A nanobody against UPF0235 protein ENW27_10730

The surface our nanobody covers is a patch of beta strands and neighboring loops on UPF0235 protein ENW27_10730, from Planctomycetota. Every structure and outcome here is computed, from comparisons of predicted interfaces, and none is measured.

The target: MNPPADHSEGCVLELKVHAGARRNEVRWESDERVKVWVTQAPEKGKANQAVLEILAKSLGVRPSQLEIVSGQTSPHKRILVRGLNAREVAQRLKAGAHTDPKTG

The starting nanobody: QVQLQESGGGLVQPGGSLRLSCAASGSISSIDGMGWYRQAPGKQREPVAISYNERTTLYAEPVKGRFTISRDNAQNKVYLQMNSLKPEDTAVYYCWLEEGYDLDESWGQGTQVTVSS

Numbering runs sequentially along each chain, without an antibody scheme. Each trial makes replacements in the reference, the best design so far. Replaced residues always belong to the binder, and the residues they touch belong to the target.

Q: In CDR2, T56 rests on V69 and T57 grazes H7. After T56I/T57E, how well does this binder bind?

A: Probably about as well as before, so the reference stays. The variant's position is uncertain, leaving its contacts unknown.

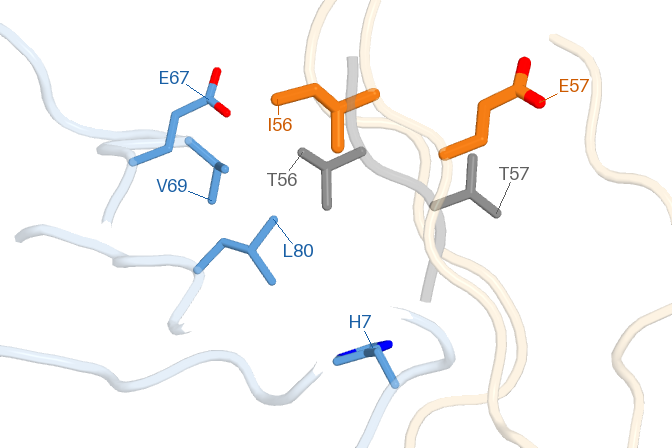
T56I/T57E near target H7, E67, V69 and L80, with old side chains gray, new ones orange and target residues blue. In every panel, a dashed line is a polar contact in that particular model; the text goes by what most predictions agree on, which may be fewer bonds.

Q: D32 in CDR1 lies against S70 and hydrogen-bonds to the G71 backbone, while E105 in CDR3 forms a salt bridge with R78. How should D32E/E105P rank?

A: Below the reference, by prediction, with no reliable pose. Proline cannot keep the salt bridge and glutamate may overreach G71; either could be responsible.

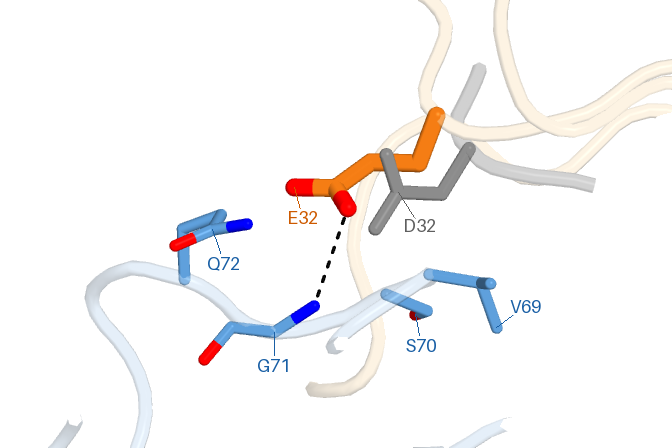
D32E near target V69, S70, G71 and Q72.

Q: Y59 in CDR2 brushes H7 and S8, and E105 pairs with R78. Does Y59V/E105D hold the target more tightly?

A: Seemingly not; its predicted grip loosens and its placement is unclear. The shorter acid may struggle to reach R78, though valine could also be the cause.

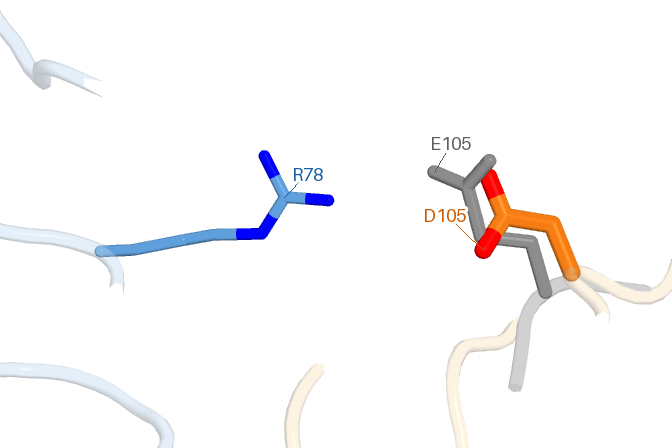
E105D overlaid on the earlier pose, with target R78.

Q: T56 rests on V69. E98 in CDR3 hydrogen-bonds to S70 and lies along R78, forming a salt bridge. How well does T56V/E98D bind?

A: Probably better than before, and it becomes the reference. V56 still covers V69, and D98 keeps the hydrogen bond and salt bridge without lying along R78. Binder L58 gains E9, the backbone bond to S74 passes from binder Y101 to D102, and binder L103 leaves S70 and G71. A nonpolar partner may suit V69, and a shorter acid may fit more neatly, but neither replacement is tested alone.

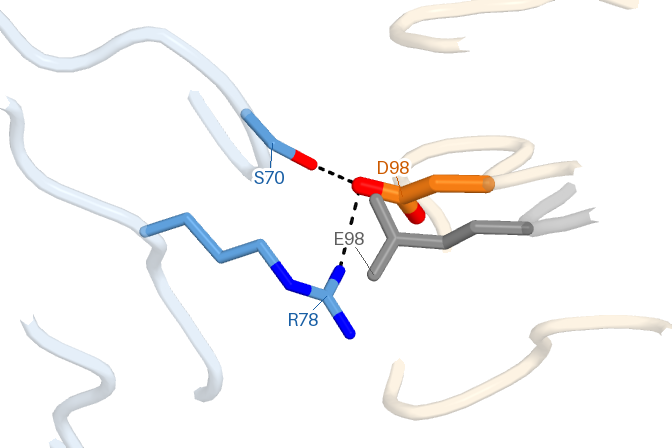
E98D with target S70 and R78.

Q: D32 now hydrogen-bonds to both S70 and the G71 backbone, and E105 still pairs with R78. Where should D32W/E105Q rank?

A: Far below the reference in predicted binding, with no settled pose. Tryptophan may crowd a small polar site, and glutamine removes the charge facing R78.

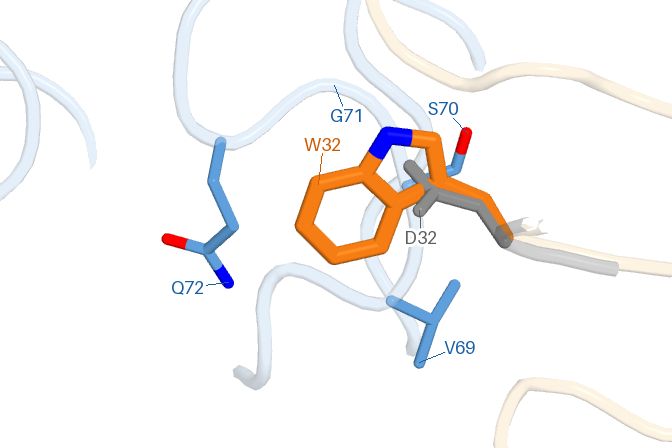
D32W overlaid on the earlier pose, with target V69, S70, G71 and Q72.

Q: Y59 now shares a backbone-to-backbone hydrogen bond with S8. Does Y59K hold on more tightly?

A: Seemingly not; the modelled grip loosens greatly and the pose is doubtful. Lysine could make the same backbone bond, so that contact does not explain the loss. Perhaps the ring supports the local structure of the binder.

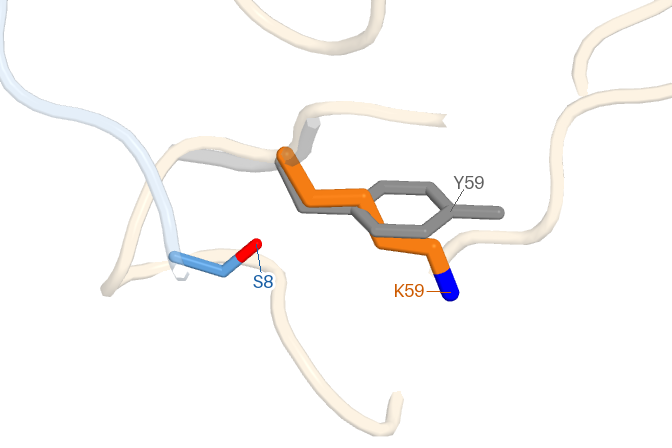
Y59K overlaid on the earlier pose, with target S8.

Q: Y52 in CDR2 leans on V69 and R78, Y59 bonds to S8, and Y101 in CDR3 grazes S74. After Y52L/Y59L/Y101F, how well does the binder bind?

A: Probably less well, and it cannot be placed reliably. Leucine may be a poor substitute for a flat ring at 52 or 59, but the replacements cannot be separated.

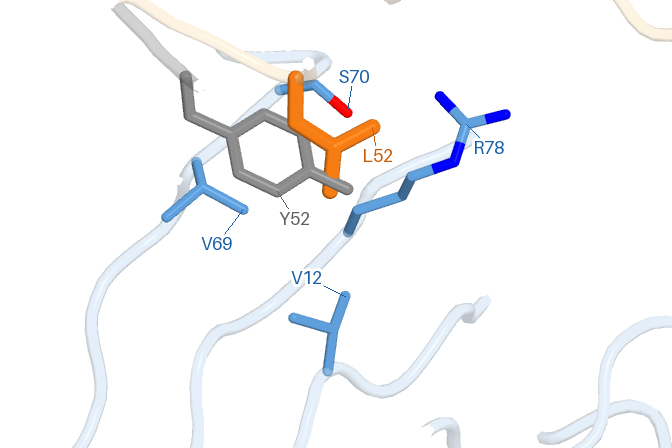
Y52L near target V12, V69, S70 and R78.

Q: D32 bonds to S70 and G71, while I50 and T57 in CDR2 lightly touch H7 and S8, respectively. How should D32N/I50M/T57N rank?

A: Far below the reference, as computed. Without a dependable pose, we cannot tell whether the lost charge or the CDR2 changes matter.

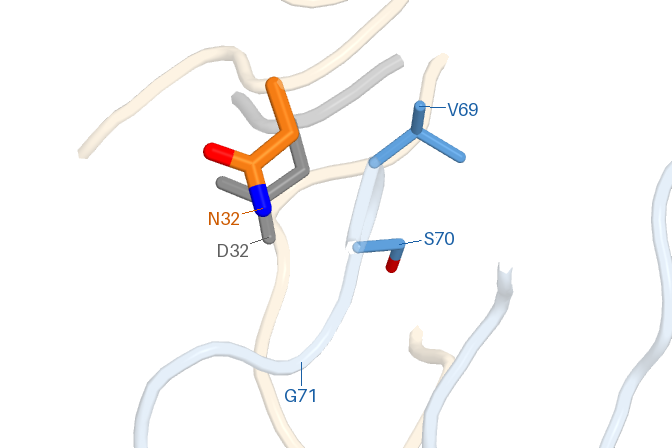
D32N near target V69, S70 and G71.

Q: V56 covers V69. In CDR3, G100 skims S70, G71 and S74, and L103 rests on H76. Does V56I/G100S/L103G tighten the hold?

A: Seemingly not; the predicted hold weakens and the placement is unresolved. Removing the leucine side chain probably costs packing, and serine may restrict the loop where glycine lets it bend.

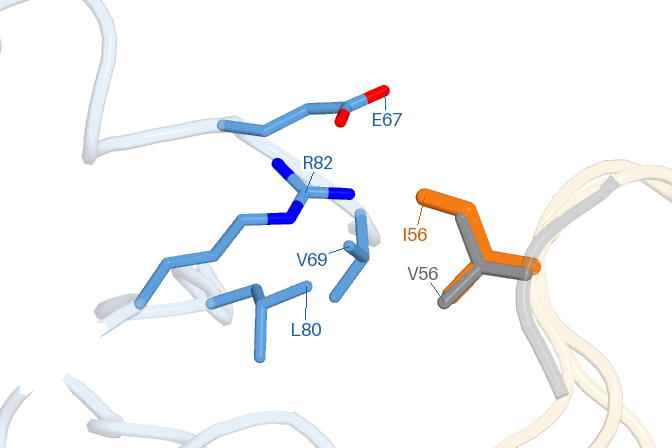
V56I near target E67, V69, L80 and R82.

Q: D32 bonds to S70 and G71, and T57 brushes S8. After D32H/T57H, how well does the binder bind?

A: Probably much less well, with no clear pose. A ring at 32 may be too bulky, although H57 could contribute.

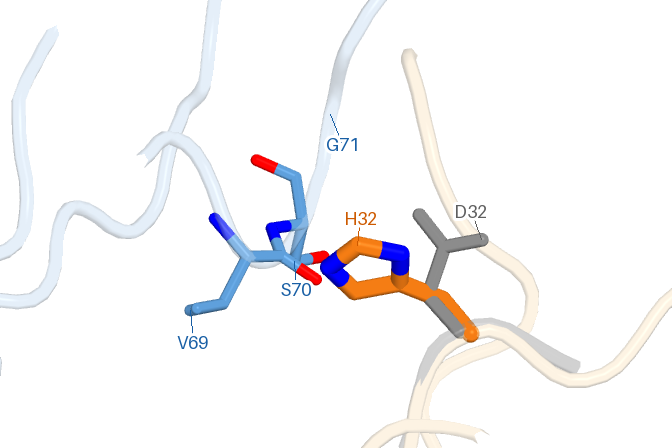
D32H overlaid on the earlier pose, with target V69, S70 and G71.

Q: Y52 leans on V69 and R78, and L103 on H76. Where should Y52E/L103Y rank?

A: Far below the reference in the prediction, and its position is uncertain. Glutamate puts a charge beside nonpolar V69, while tyrosine may not fit the space leucine fills.

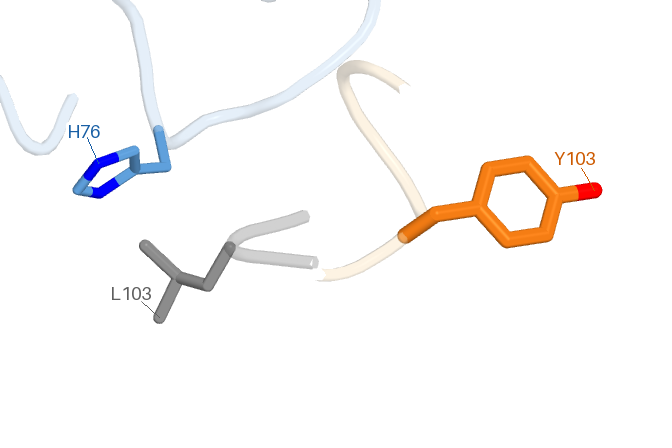
L103Y overlaid on the earlier pose, with target H76.

Q: D104 in CDR3 has no lasting contact with the target. Does D104S hold on more tightly?

A: Seemingly yes, by a large predicted margin, and it becomes the reference. S104 makes no lasting contact either, but binder D102 now rests on H76. The effect looks indirect: removing a charge between binder D102 and E105 may ease repulsion and help the loop settle.

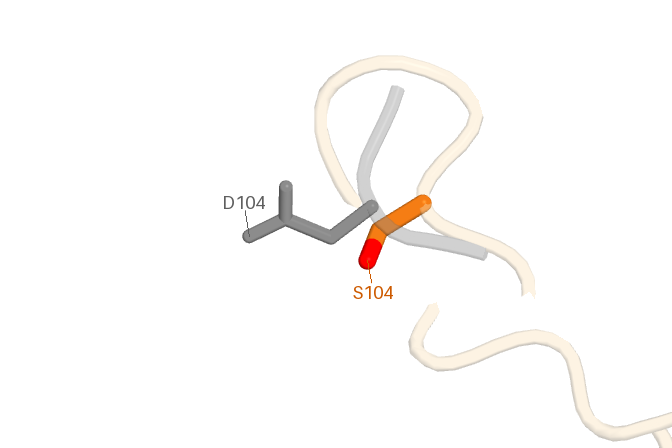
D104S, with no target residue close enough to draw.

Q: D32 bonds to S70 and the G71 backbone. After D32R alone, how well does the binder bind?

A: Probably far less well, and no trustworthy pose emerges. A long, positive side chain seems ill suited to a site that short aspartate reaches easily.

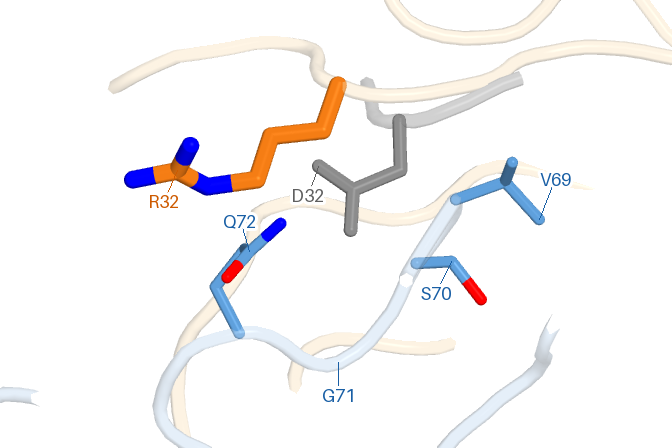
D32R near target V69, S70, G71 and Q72.

Q: D32 has those same bonds, E54 in CDR2 has no steady partner, and Y101 grazes S74. How should D32N/E54G/Y101H rank?

A: Above the reference, by prediction, and it takes over. N32 bonds to the V69 backbone instead, G54 stays free, and H101 grazes S74. Binder G100 and L103 gain backbone hydrogen bonds with G71 and R78, respectively, and framework E61 meets S8. Binder R55 loses its salt bridge with E67, and D102 leaves H76.

Unlike aspartate, asparagine can donate a hydrogen bond to a backbone carbonyl, which may help. Yet D32N also belonged to a losing combination, so it cannot take the credit alone.

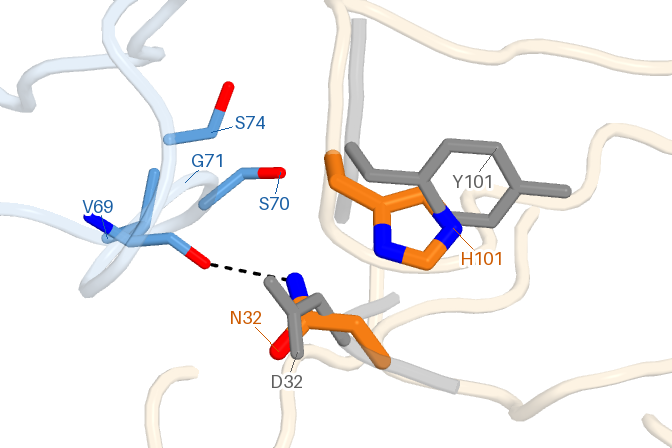
D32N/Y101H near target V69, S70, G71 and S74.

Q: Y52 now leans only on V69. Does Y52L by itself tighten the hold?

A: Seemingly not; the computed grip loosens sharply and the pose becomes unreliable. Leucine is nonpolar too, so tyrosine's shape or hydroxyl probably matters.

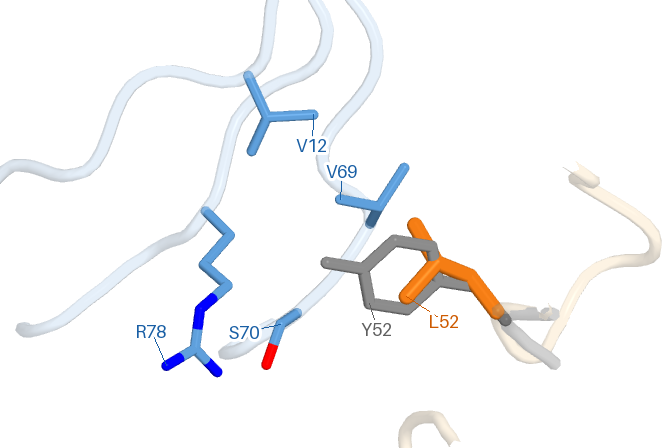
Y52L overlaid on the earlier pose, with target V12, V69, S70 and R78.

Q: D98 engages S70 and R78, G100 bonds backbone to backbone with G71, and H101 grazes S74. How well does D98E/G100A/H101Y bind?

A: Probably much less well. E98 keeps both partners and Y101 gains a backbone bond to S74, but A100 loses the G71 bond. Binder D102 loses its backbone bond to S74 and L103 leaves M1. Binder N32 gains S70, and K64 replaces E61 against S8. Since E98 and Y101 both appear in earlier references, I suspect alanine of distorting the loop, though it is not isolated.

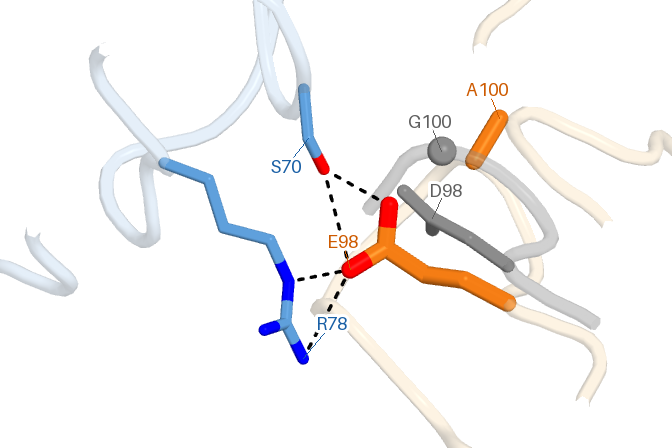
D98E/G100A with target S70 and R78.

Q: L103 now nestles among M1, E14, H76, K77 and R78, and both it and S104 make backbone hydrogen bonds with R78. Where should L103I/S104D rank?

A: Far below the reference, as modelled, with no firm placement. Restoring aspartate undoes a large predicted gain, and isoleucine's branching near the backbone may also fit poorly.

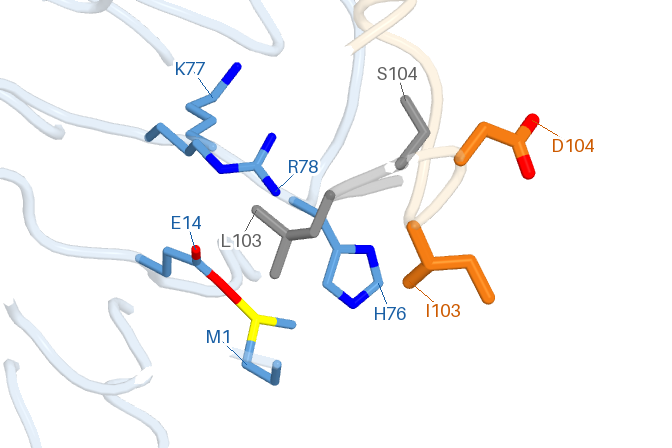
L103I/S104D near target M1, E14, H76, K77 and R78.

Q: Y52 leans on V69. E105 bonds to N2 and pairs with R78, though it sits near the like-charged E14. Does Y52L/E105L hold on more tightly?

A: Seemingly not; its predicted grip is far weaker and its pose unclear. Y52L already loses heavily alone, so we learn little about 105, except that removing its charge brings no rescue.

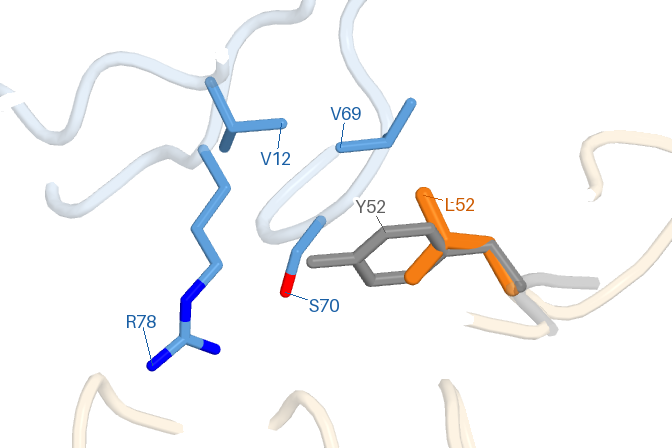
Y52L overlaid on the earlier pose, with target V12, V69, S70 and R78.

Q: Y52 leans on V69, and Y59 hydrogen-bonds to S8 through backbone contacts. After Y52F/Y59T, how well does the binder bind?

A: Probably much less well, again without a reliable pose. The missing hydroxyl at 52 or the missing ring at 59 could account for it.

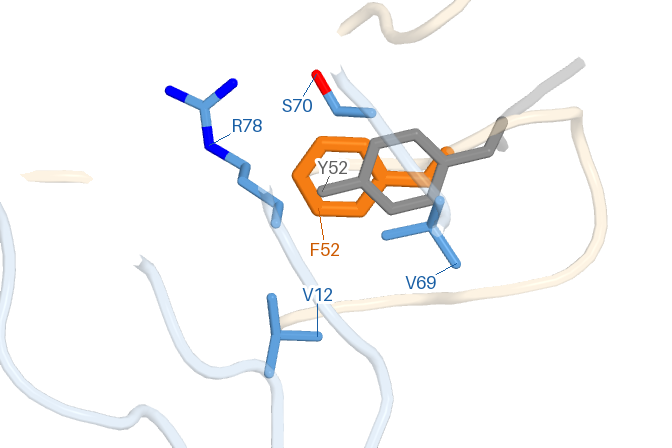
Y52F near target V12, V69, S70 and R78.

The best design overall carries D32N/E54G/T56V/E98D/Y101H/D104S. It has a confidently modelled interface and is predicted to bind far better than the starting nanobody.

Its sequence: QVQLQESGGGLVQPGGSLRLSCAASGSISSINGMGWYRQAPGKQREPVAISYNGRVTLYAEPVKGRFTISRDNAQNKVYLQMNSLKPEDTAVYYCWLDEGHDLSESWGQGTQVTVSS

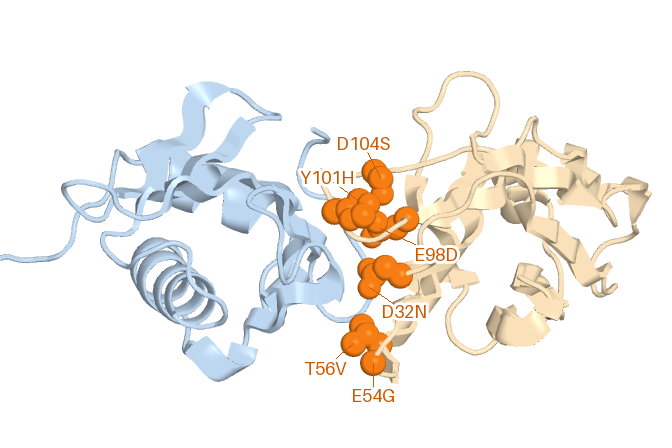
The final complex, with the target pale blue, the binder pale orange and side chains that differ from the start as orange spheres.

What does this target want from a binder? The predictions favor tyrosine at 52 and a compact nonpolar residue such as valine at 56, both covering target V69. They favor a short polar side chain at 32, asparagine or aspartate, bonding along the target's V69 to G71 stretch. Binder L58 covers target H7 and L80, and Y59 is best kept beside target S8.

In CDR3, they favor acids at 98 and 105 facing target R78, glycine at 100 against target G71, and leucine at 103 among target M1, E14, H76, K77 and R78. Binder D102 bonds to target S74, and neutral serine suits 104. Much of this rests on combined replacements. The clearest warnings come from single ones: avoid arginine at 32, leucine at 52, lysine at 59 and aspartate at 104.